# A nanobody against an actinomycete GntR-type protein

A phenylalanine projecting from a helix, with a glutamate beside it, marked the site on this target, an HTH gntR-type domain-containing protein from Actinomycetes. All structures and binding effects described here were computed, not measured.

Target sequence: MSDTEAPMSKADYVYHRLSREIRNAEIPGGTPLRATAVAERLGVSITPVREAFRRLERDRLISYERHHGATVIDLSDEALLEFYQVRAAVEGLGARLAAAVITRAELDQLWRLHESMVDNERKGRHELLGEQSRRLHLTITDIGGPAFLGAHVRSLHDSYPVPEGASLWLDPDAAKNHLAAHEQLCRALQVGDGHTAERIMVEHIEFSGGYRLGRRGPA

Starting nanobody: QVQLVESGGGLVQAGGSLRLSCAASGNIFGWLNSGWYRQTPGSQRELVATIFRGLSSTAGNTNYVDSVKGRFTISGDNAKNTVYLQMSSLKPEDTAVYYCNLLALRSGSRKLGRYWGQGTQVTVSS

Structure prediction before any mutation:
């Protein structure tokens, strides 16, 4: 009867399954992924697994070790710093460009998302905030740069999992500070102030980097 | 090389105030994160307060453990490469060795450094 068909192909199925497991920290950073073991676990042949691994490596969710195949990515502090600096620059540009073109409907969408995040934080539903924040950033950068920038920003967000326990959204003070930054960003977009929108976005992302990097070291 | 030196500890009565300073020496391009930690005998170091920012930011966001919110304030002075912990309404349970921590990039280096001070004793008498 019904088989275990993935939405598009077996390689797509493997890719989406592993990508979700990596992003949810079900497979921790530094974990070796052996193609034969993955094939057995997921009930597919090794060929679609190897294709999925190439896609995961392209998206920087795994790195390929010469003698072992794949390992789930675990960025050095320096690579993580660079990652946040790149995000700040490109997402800051996205915010500046969005301020020039954002429509009332798009602005209303951003405000509704922000208000939902505020409500979730107040009600203690912190597990929702990370994805809502991601959506807010991607929406702004898609508005500002729909031809190239939005796709690049989405790729950056997709290629870097935040371990569940390391999310700043679980920290009440950090969460409140970041919600305040989102509010100021939406206000700058509302009045078309691209310079202020860019500055707020850059600082917002840089502060996230400082938070995360500070929490990675020993106590 | 970067060194951190804490100062400002001492003995104070409950309800009193102290200001701890953490001065960083060395050629620092910028810093991303700093914090104050405290430790009592037989326990692991406990985070008290952090300030986090971008390498070139002039300001930062702050976090506090619940037991010190409203009583302690962390701040930085970029010109002096110094981080402060203003402590007020001190309680006997605040008695501990306080350590500062800094995550920084030295000028001329691609490597981030995580630095710790030697600690300063704070004793709050009842």
């Amino acid at each position: 009867m019904s088989d275990t068909e993935a939405p598009m192909s077996k390689a797509d199925y493997v890719y989406h399954r592993l990508s979700r497991e990596i992003r949810n920290a079900e497979i921790p950073g530094g974990t070796p992924l052996r193609a034969t073991a993955v094939a057995e676990r997921l009930g597919v042949s090794i060929t679609p697994v190897r294709e999925a691994f190439r896609r995961l490596e392209r998206d920087r969710l795994i790195s390929y070790e010469r003698h072992h195949g794949a390992t789930v990515i675990d960025l050095s502090d320096e690579a993580l710093l660079e990652f946040y600096q790149v995000r700040a620059a490109v997402e800051g540009l996205g915010a500046r460009l969005a301020a020039a073109v954002i429509t009332r409907a798009e602005l209303d969408q951003l405000w509704r998302l922000h208000e939902s995040m505020v409500d979730n934080e107040r009600k203690g539903r912190h597990e929702l905030l990370g994805e809502q924040s991601r959506r807010l950033h991607l929406t702004i950068t898609d508005i500002g740069g729909p031809a190239f920038l939005g796709a690049h920003v989405r790729s950056l967000h997709d290629s870097y999992p935040v371990p569940e326990g390391a999310s700043l959204w679980l920290d009440p003070d950090a969460a409140k500070n970041h919600l305040a930054a989102h509010e100021q960003l939406c206000r700058a977009l509302q009045v078309g102030d691209g310079h202020t929108a860019e500055r707020i976005m850059v600082e917002h992302i840089e502060f996230s980097g400082g938070y995360r990097l500070g929490r990675r070291g020993p106590a | 090389q970067v060194q951190l030196v804490e100062s400002g500890g001492g003995l104070v009565q409950a309800g009193g105030s102290l200001r701890l300073s953490c001065a960083a020496s060395g050629n620092i391009f910028g810093w991303l994160n700093s914090g104050w930690y405290r430790q009592t005998p037989g326990s692991q170091r406990e985070l008290v307060a952090t300030i986090f920012r971008g390498l070139s930011s002039t300001a930062g966001n702050t976090n506090y453990v619940d037991s010190v919110k409203g009583r302690f304030t962390i701040s930085g002075d970029n010109a002096k490469n110094t981080v402060y912990l203003q402590m007020s309404s001190l309680k006997p349970e605040d008695t501990a060795v306080y350590y500062c921590n800094l995550l920084a990039l030295r000028s001329g280096s691609r490597k981030l450094g995580r630095y710790w001070g030697q600690g300063t004793q704070v004793t709050v008498s009842s």

Numbering is sequential along each chain, not an antibody scheme. Initially, the binder's CDR2 covered that phenylalanine, F207, CDR1 met target G210 and G214, and CDR3 reached target D77, E78, L81 and L213.

## The loops over F207 and L81

The first variant combined F29L, R53S and G54S. Binder R53 had rested on target F207, G54 had grazed E206 and F207, and F29 had no lasting contact. The mutations appeared to impair binding severely. No reliable pose emerged, leaving the cause unresolved.

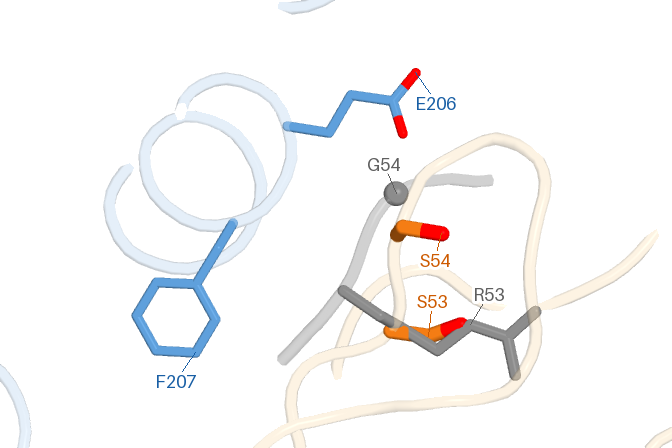
R53S and G54S near target E206 and F207, with old side chains gray, new ones orange and target residues blue. Throughout, dashed lines are the polar contacts of just the one model drawn; the text goes by what most predictions agree on, which may be fewer bonds.

Next came L55V, L112W and R114S. Both leucines had leaned on target L81, while R114 had formed a salt bridge with D77 and a hydrogen bond to the L213 backbone. This variant was predicted to bind far worse than the start. It found no convincing placement, perhaps because hydrophobic packing and charge pairing were disturbed together.

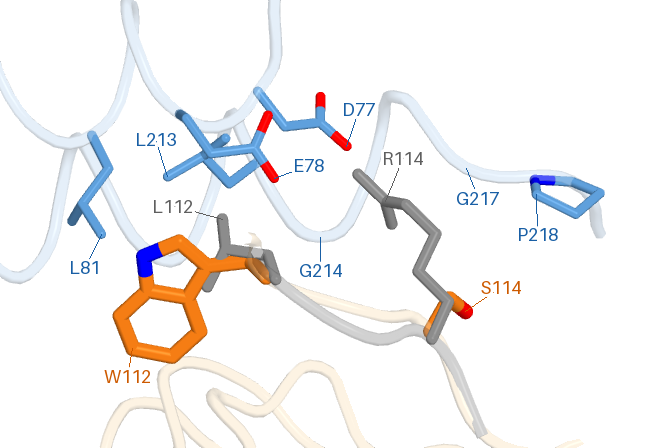
R114S and L112W, overlaid on the earlier pose, near target D77, E78, L81 and L213.

A59W and L112H replaced an alanine skimming target F207 and the leucine lying against D77 and L81. The modelled association weakened greatly, with no dependable pose. Tryptophan may have been too bulky, or histidine too polar beside L81.

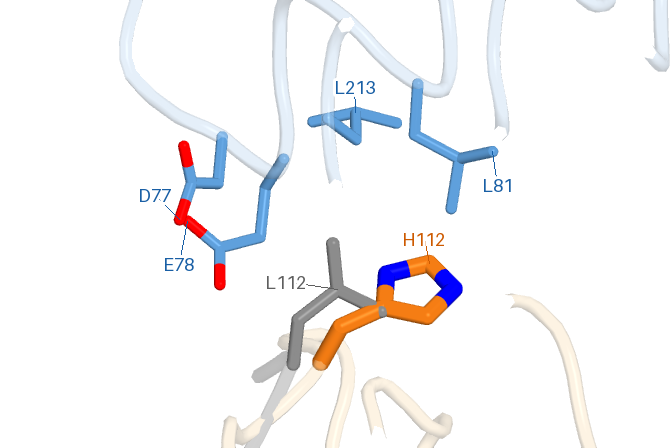
L112H, overlaid on the earlier pose, near target D77, E78 and L81.

N33G, paired with G54S, removed an asparagine that had hydrogen-bonded to the target's G210 backbone and covered G214. Predicted engagement waned. S54 bonded to target E206, but G33 held nothing, and the binder shifted, taking F52 and R53 off F207 and bringing its framework against G214 and R215. N33 probably helped set the register along the helix.

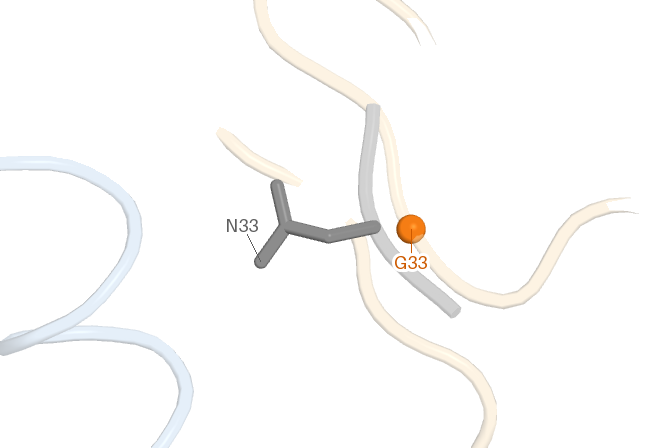
N33G, with the old binder laid onto the new pose.

R53K and R114Q changed the arginines facing target F207 and D77, respectively. They appeared to impair binding severely, and the model gave no trustworthy pose. Glutamine cannot form a salt bridge, making it a plausible culprit, though the lysine may have contributed.

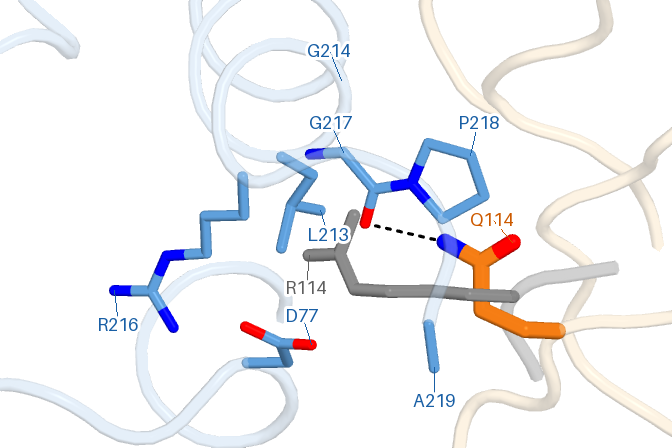
R114Q near target D77, L213 and R216.

## CDR2 along the E206 helix

F52Y and R53N were also made on the starting design, where F52 had lain across target F207, G210 and Y211, and R53 against F207. This variant was predicted to bind better and became the current lead. Y52 kept the ring's packing and added a hydrogen bond to target H178. N53 merely brushed the helix, while binder S56 and S57 gained hydrogen bonds to E206 and E203. The loop may have settled closer to these glutamates, although neither mutation was tested alone.

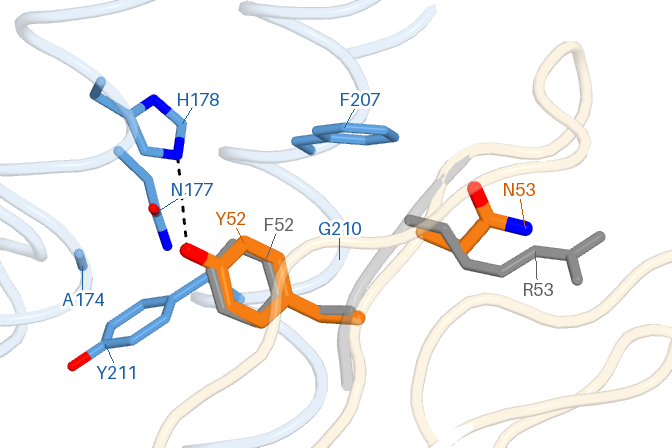
F52Y and R53N near target H178, F207, G210 and Y211.

L32I, N53H and G54S followed. L32 had touched target L81, and the other two had only skirted E206 and F207. The computed association strengthened, and all three were carried forward. I32 reached both L81 and L213, S54 bonded to E206 and rested on F207, and H53 stayed peripheral. Binder L105 replaced L55 against L81, while the Y52 bond to H178 and the S57 contact with F207 disappeared. Better hydrophobic packing could explain the gain, which evidently did not need the H178 bond.

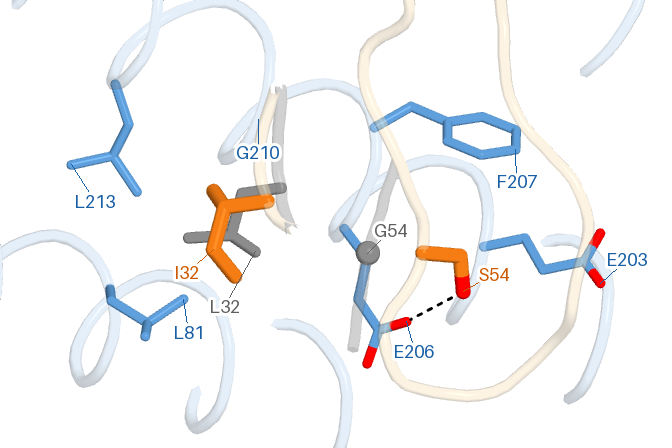
L32I and G54S near target L81, E206, F207 and L213.

L55Y and K111H altered a leucine whose backbone bonded to target E206 and a lysine lying against E78. Predicted engagement fell below that of the current lead. Y55 contacted L81, Q85 and E206 without the backbone bond, and H111 scarcely reached E78. Extra packing apparently did not repay losing that bond and a positive charge near a glutamate.

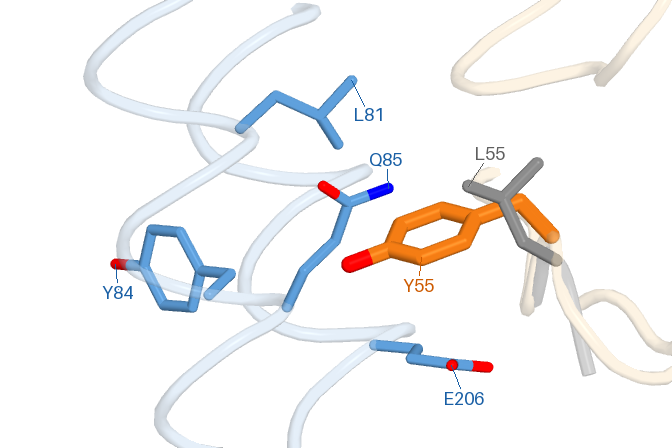
L55Y near target L81, Y84, Q85 and E206.

L55I and L112M changed that same leucine and the one nestled against target D77, E78 and L81. Together they appeared to impair modelled binding severely. M112 kept the leucine's contacts, whereas I55 lost hold of E206. Branching close to the backbone may have distorted CDR2, though methionine could not be cleared.

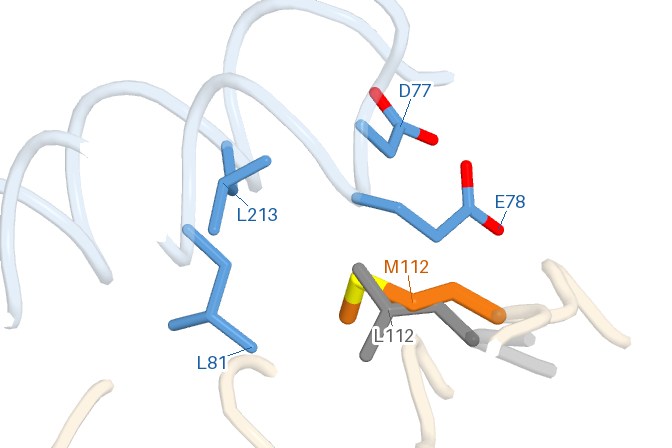
L112M near target D77, E78, L81 and L213.

## CDR3 between D77 and L213

S54R, L103G and L105A replaced the serine bonded to target E206 and the leucines covering L213 and L81. The variant was predicted to bind far worse than the current lead and had no settled pose. Trimming both leucines probably removed useful hydrophobic surface, and arginine may have crowded CDR2 despite the nearby acids.

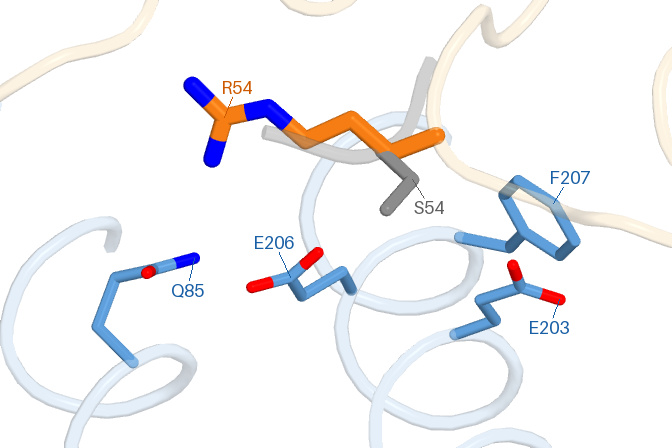
S54R, overlaid on the earlier pose, near target E203, E206 and F207.

L112R and R114L swapped the leucine on target L81 with the arginine paired to D77. The computed association weakened sharply, leaving no credible pose. Composition was unchanged, suggesting that the placement of charge and hydrophobic surface mattered.

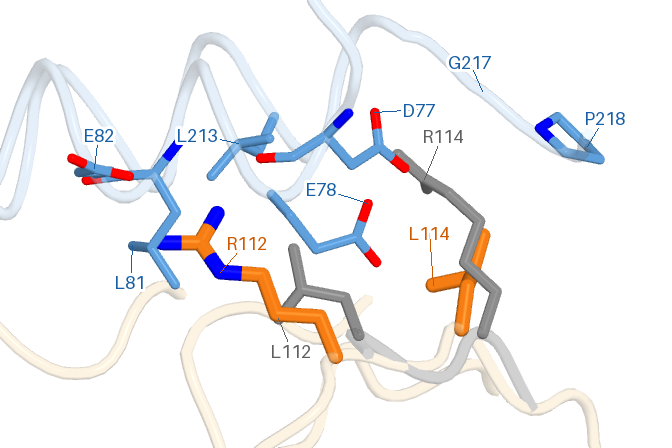
R114L and L112R, overlaid on the earlier pose, near target D77, E78, L81 and L213.

N33S, R110N and L112F changed the asparagine bonded to target G210, an arginine grazing E78, and again the leucine on L81. Predicted engagement dropped steeply, and the binder could not be placed reliably. Serine may have been too short to reach G210, or phenylalanine too large for its niche.

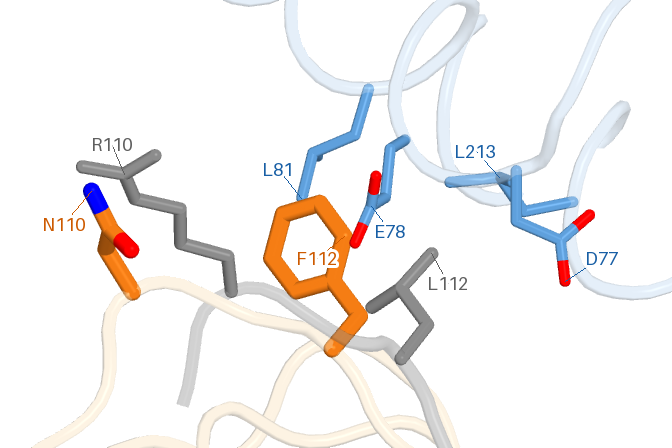
L112F and R110N near target D77, E78 and L81.

T58G and L112I involved a threonine with no stable target contact and that same leucine. They appeared to improve binding in the model and joined the current lead. I112 kept the packing on target D77, E78 and L81 and the backbone bond to E78, G58 remained uninvolved, and binder I32 left L81. These contacts did not explain the gain.

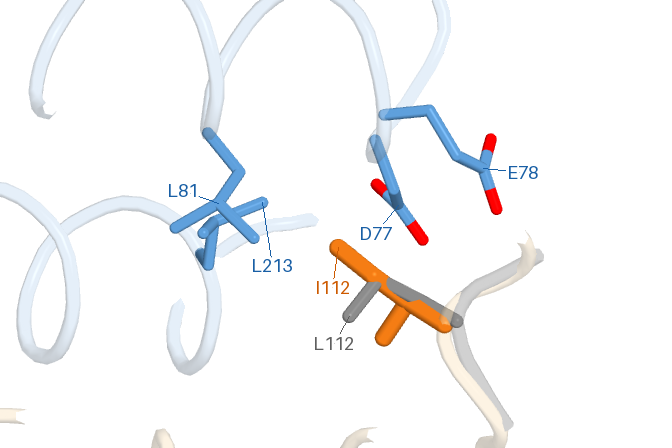
L112I near target D77, E78, L81 and L213.

## The acidic patches and the F207 face

L55N and R114V replaced the residues bonded to target E206 and D77, respectively. The variant was expected to bind far worse than the current lead. No reliable pose formed, as with every earlier replacement of R114, again implicating the salt bridge without isolating it.

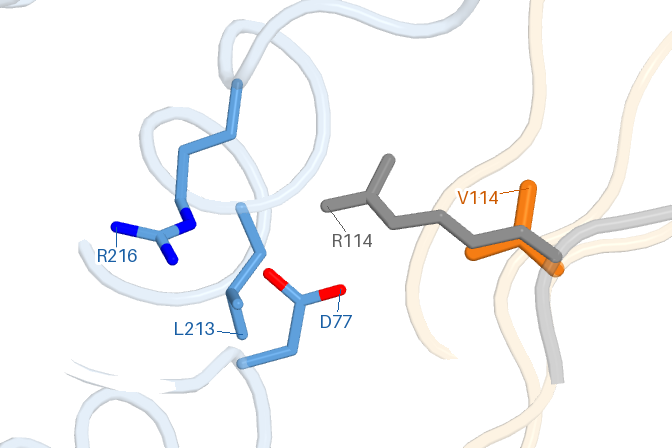
R114V, overlaid on the earlier pose, near target D77, L213 and R216.

S54A and R110K came next. The serine had bonded to target E206 and touched E203 and F207, while the arginine had brushed E78 and E82. The predicted association was essentially unaltered, and the current lead stayed. A54 kept the packing without the hydrogen bond, and K110 remained marginal, so the serine hydroxyl seemed dispensable.

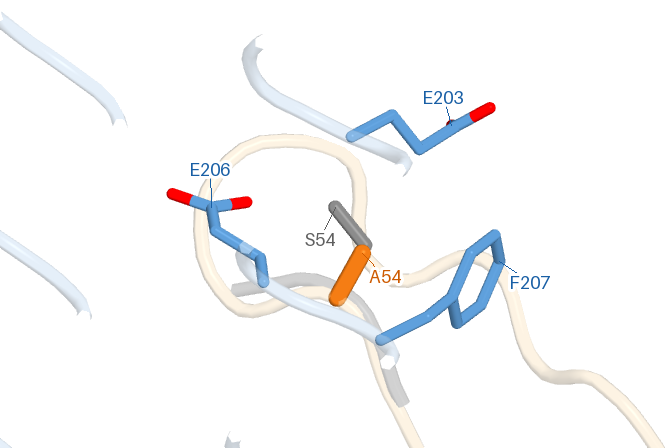
S54A near target E203, E206 and F207.

H53N, L103V and R114H changed a histidine skimming target F207, the leucine on L213 and the arginine paired with D77. Modelled engagement waned. N53 stayed peripheral, V103 fell short of L213, and H114 traded the salt bridge for a hydrogen bond to D77 while losing the L213 backbone. Keeping some grip on D77 may explain why this loss was milder than with other R114 replacements.

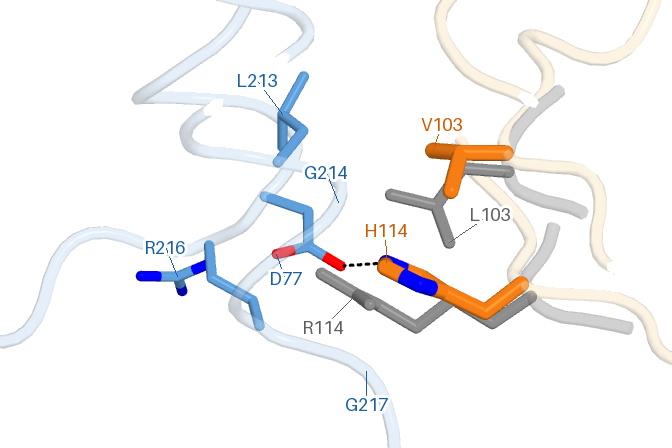
R114H and L103V near target D77, L213 and G217.

Y52W and S56W enlarged the ring lying on target F207, G210 and Y211 and the serine holding E206 through backbone and side chain. They appeared to impair predicted binding severely. No dependable pose remained, and either indole may have overfilled the space along the helix.

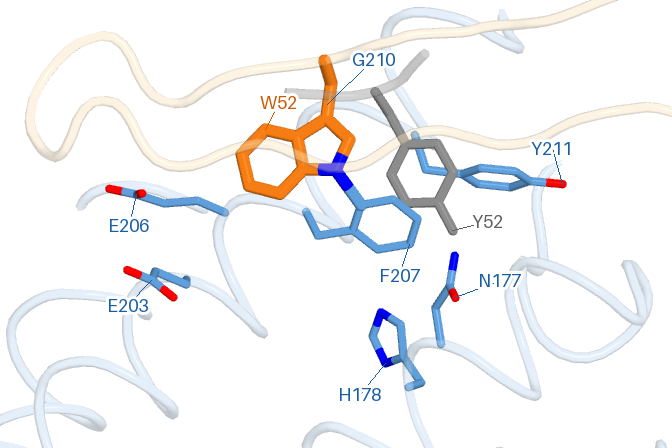
Y52W near target H178, F207, G210 and Y211.

## The whole interface

The best design was the lead produced by T58G and L112I. Relative to the start, it carried L32I, F52Y, R53H, G54S, T58G and L112I, and it was predicted to bind far better, with a confidently modelled interface.

Final nanobody: QVQLVESGGGLVQAGGSLRLSCAASGNIFGWINSGWYRQTPGSQRELVATIYHSLSSGAGNTNYVDSVKGRFTISGDNAKNTVYLQMSSLKPEDTAVYYCNLLALRSGSRKIGRYWGQGTQVTVSS

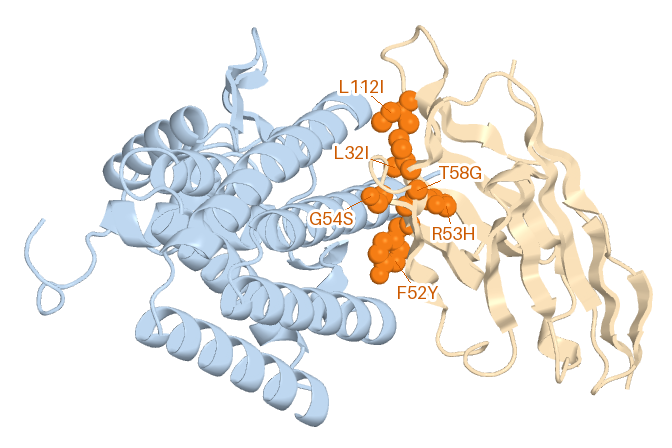
The final complex, with the target pale blue, the binder pale orange and side chains that differ from the start as orange spheres.

Along the F207 helix, the predictions favored tyrosine at binder position 52, asparagine at 33 to reach the target's G210 backbone, and a small residue, serine or alanine, at 54. Binder S56, S57 and the backbone of L55 supplied hydrogen bonds to target E203 and E206. The unmutated framework residues N61, N63, Y64 and K69 met target D171, D173 and N177.

Around target L81 and L213, the models favored leucine or isoleucine at binder positions 32, 103, 105 and 112, with arginine at 114 to pair with D77. They disfavored variants that added bulk to CDR2, replaced N33, L55 or R114, shortened L103, or put an aromatic or charged residue at 112. Because mutations always came in groups, each of these preferences remained an inference.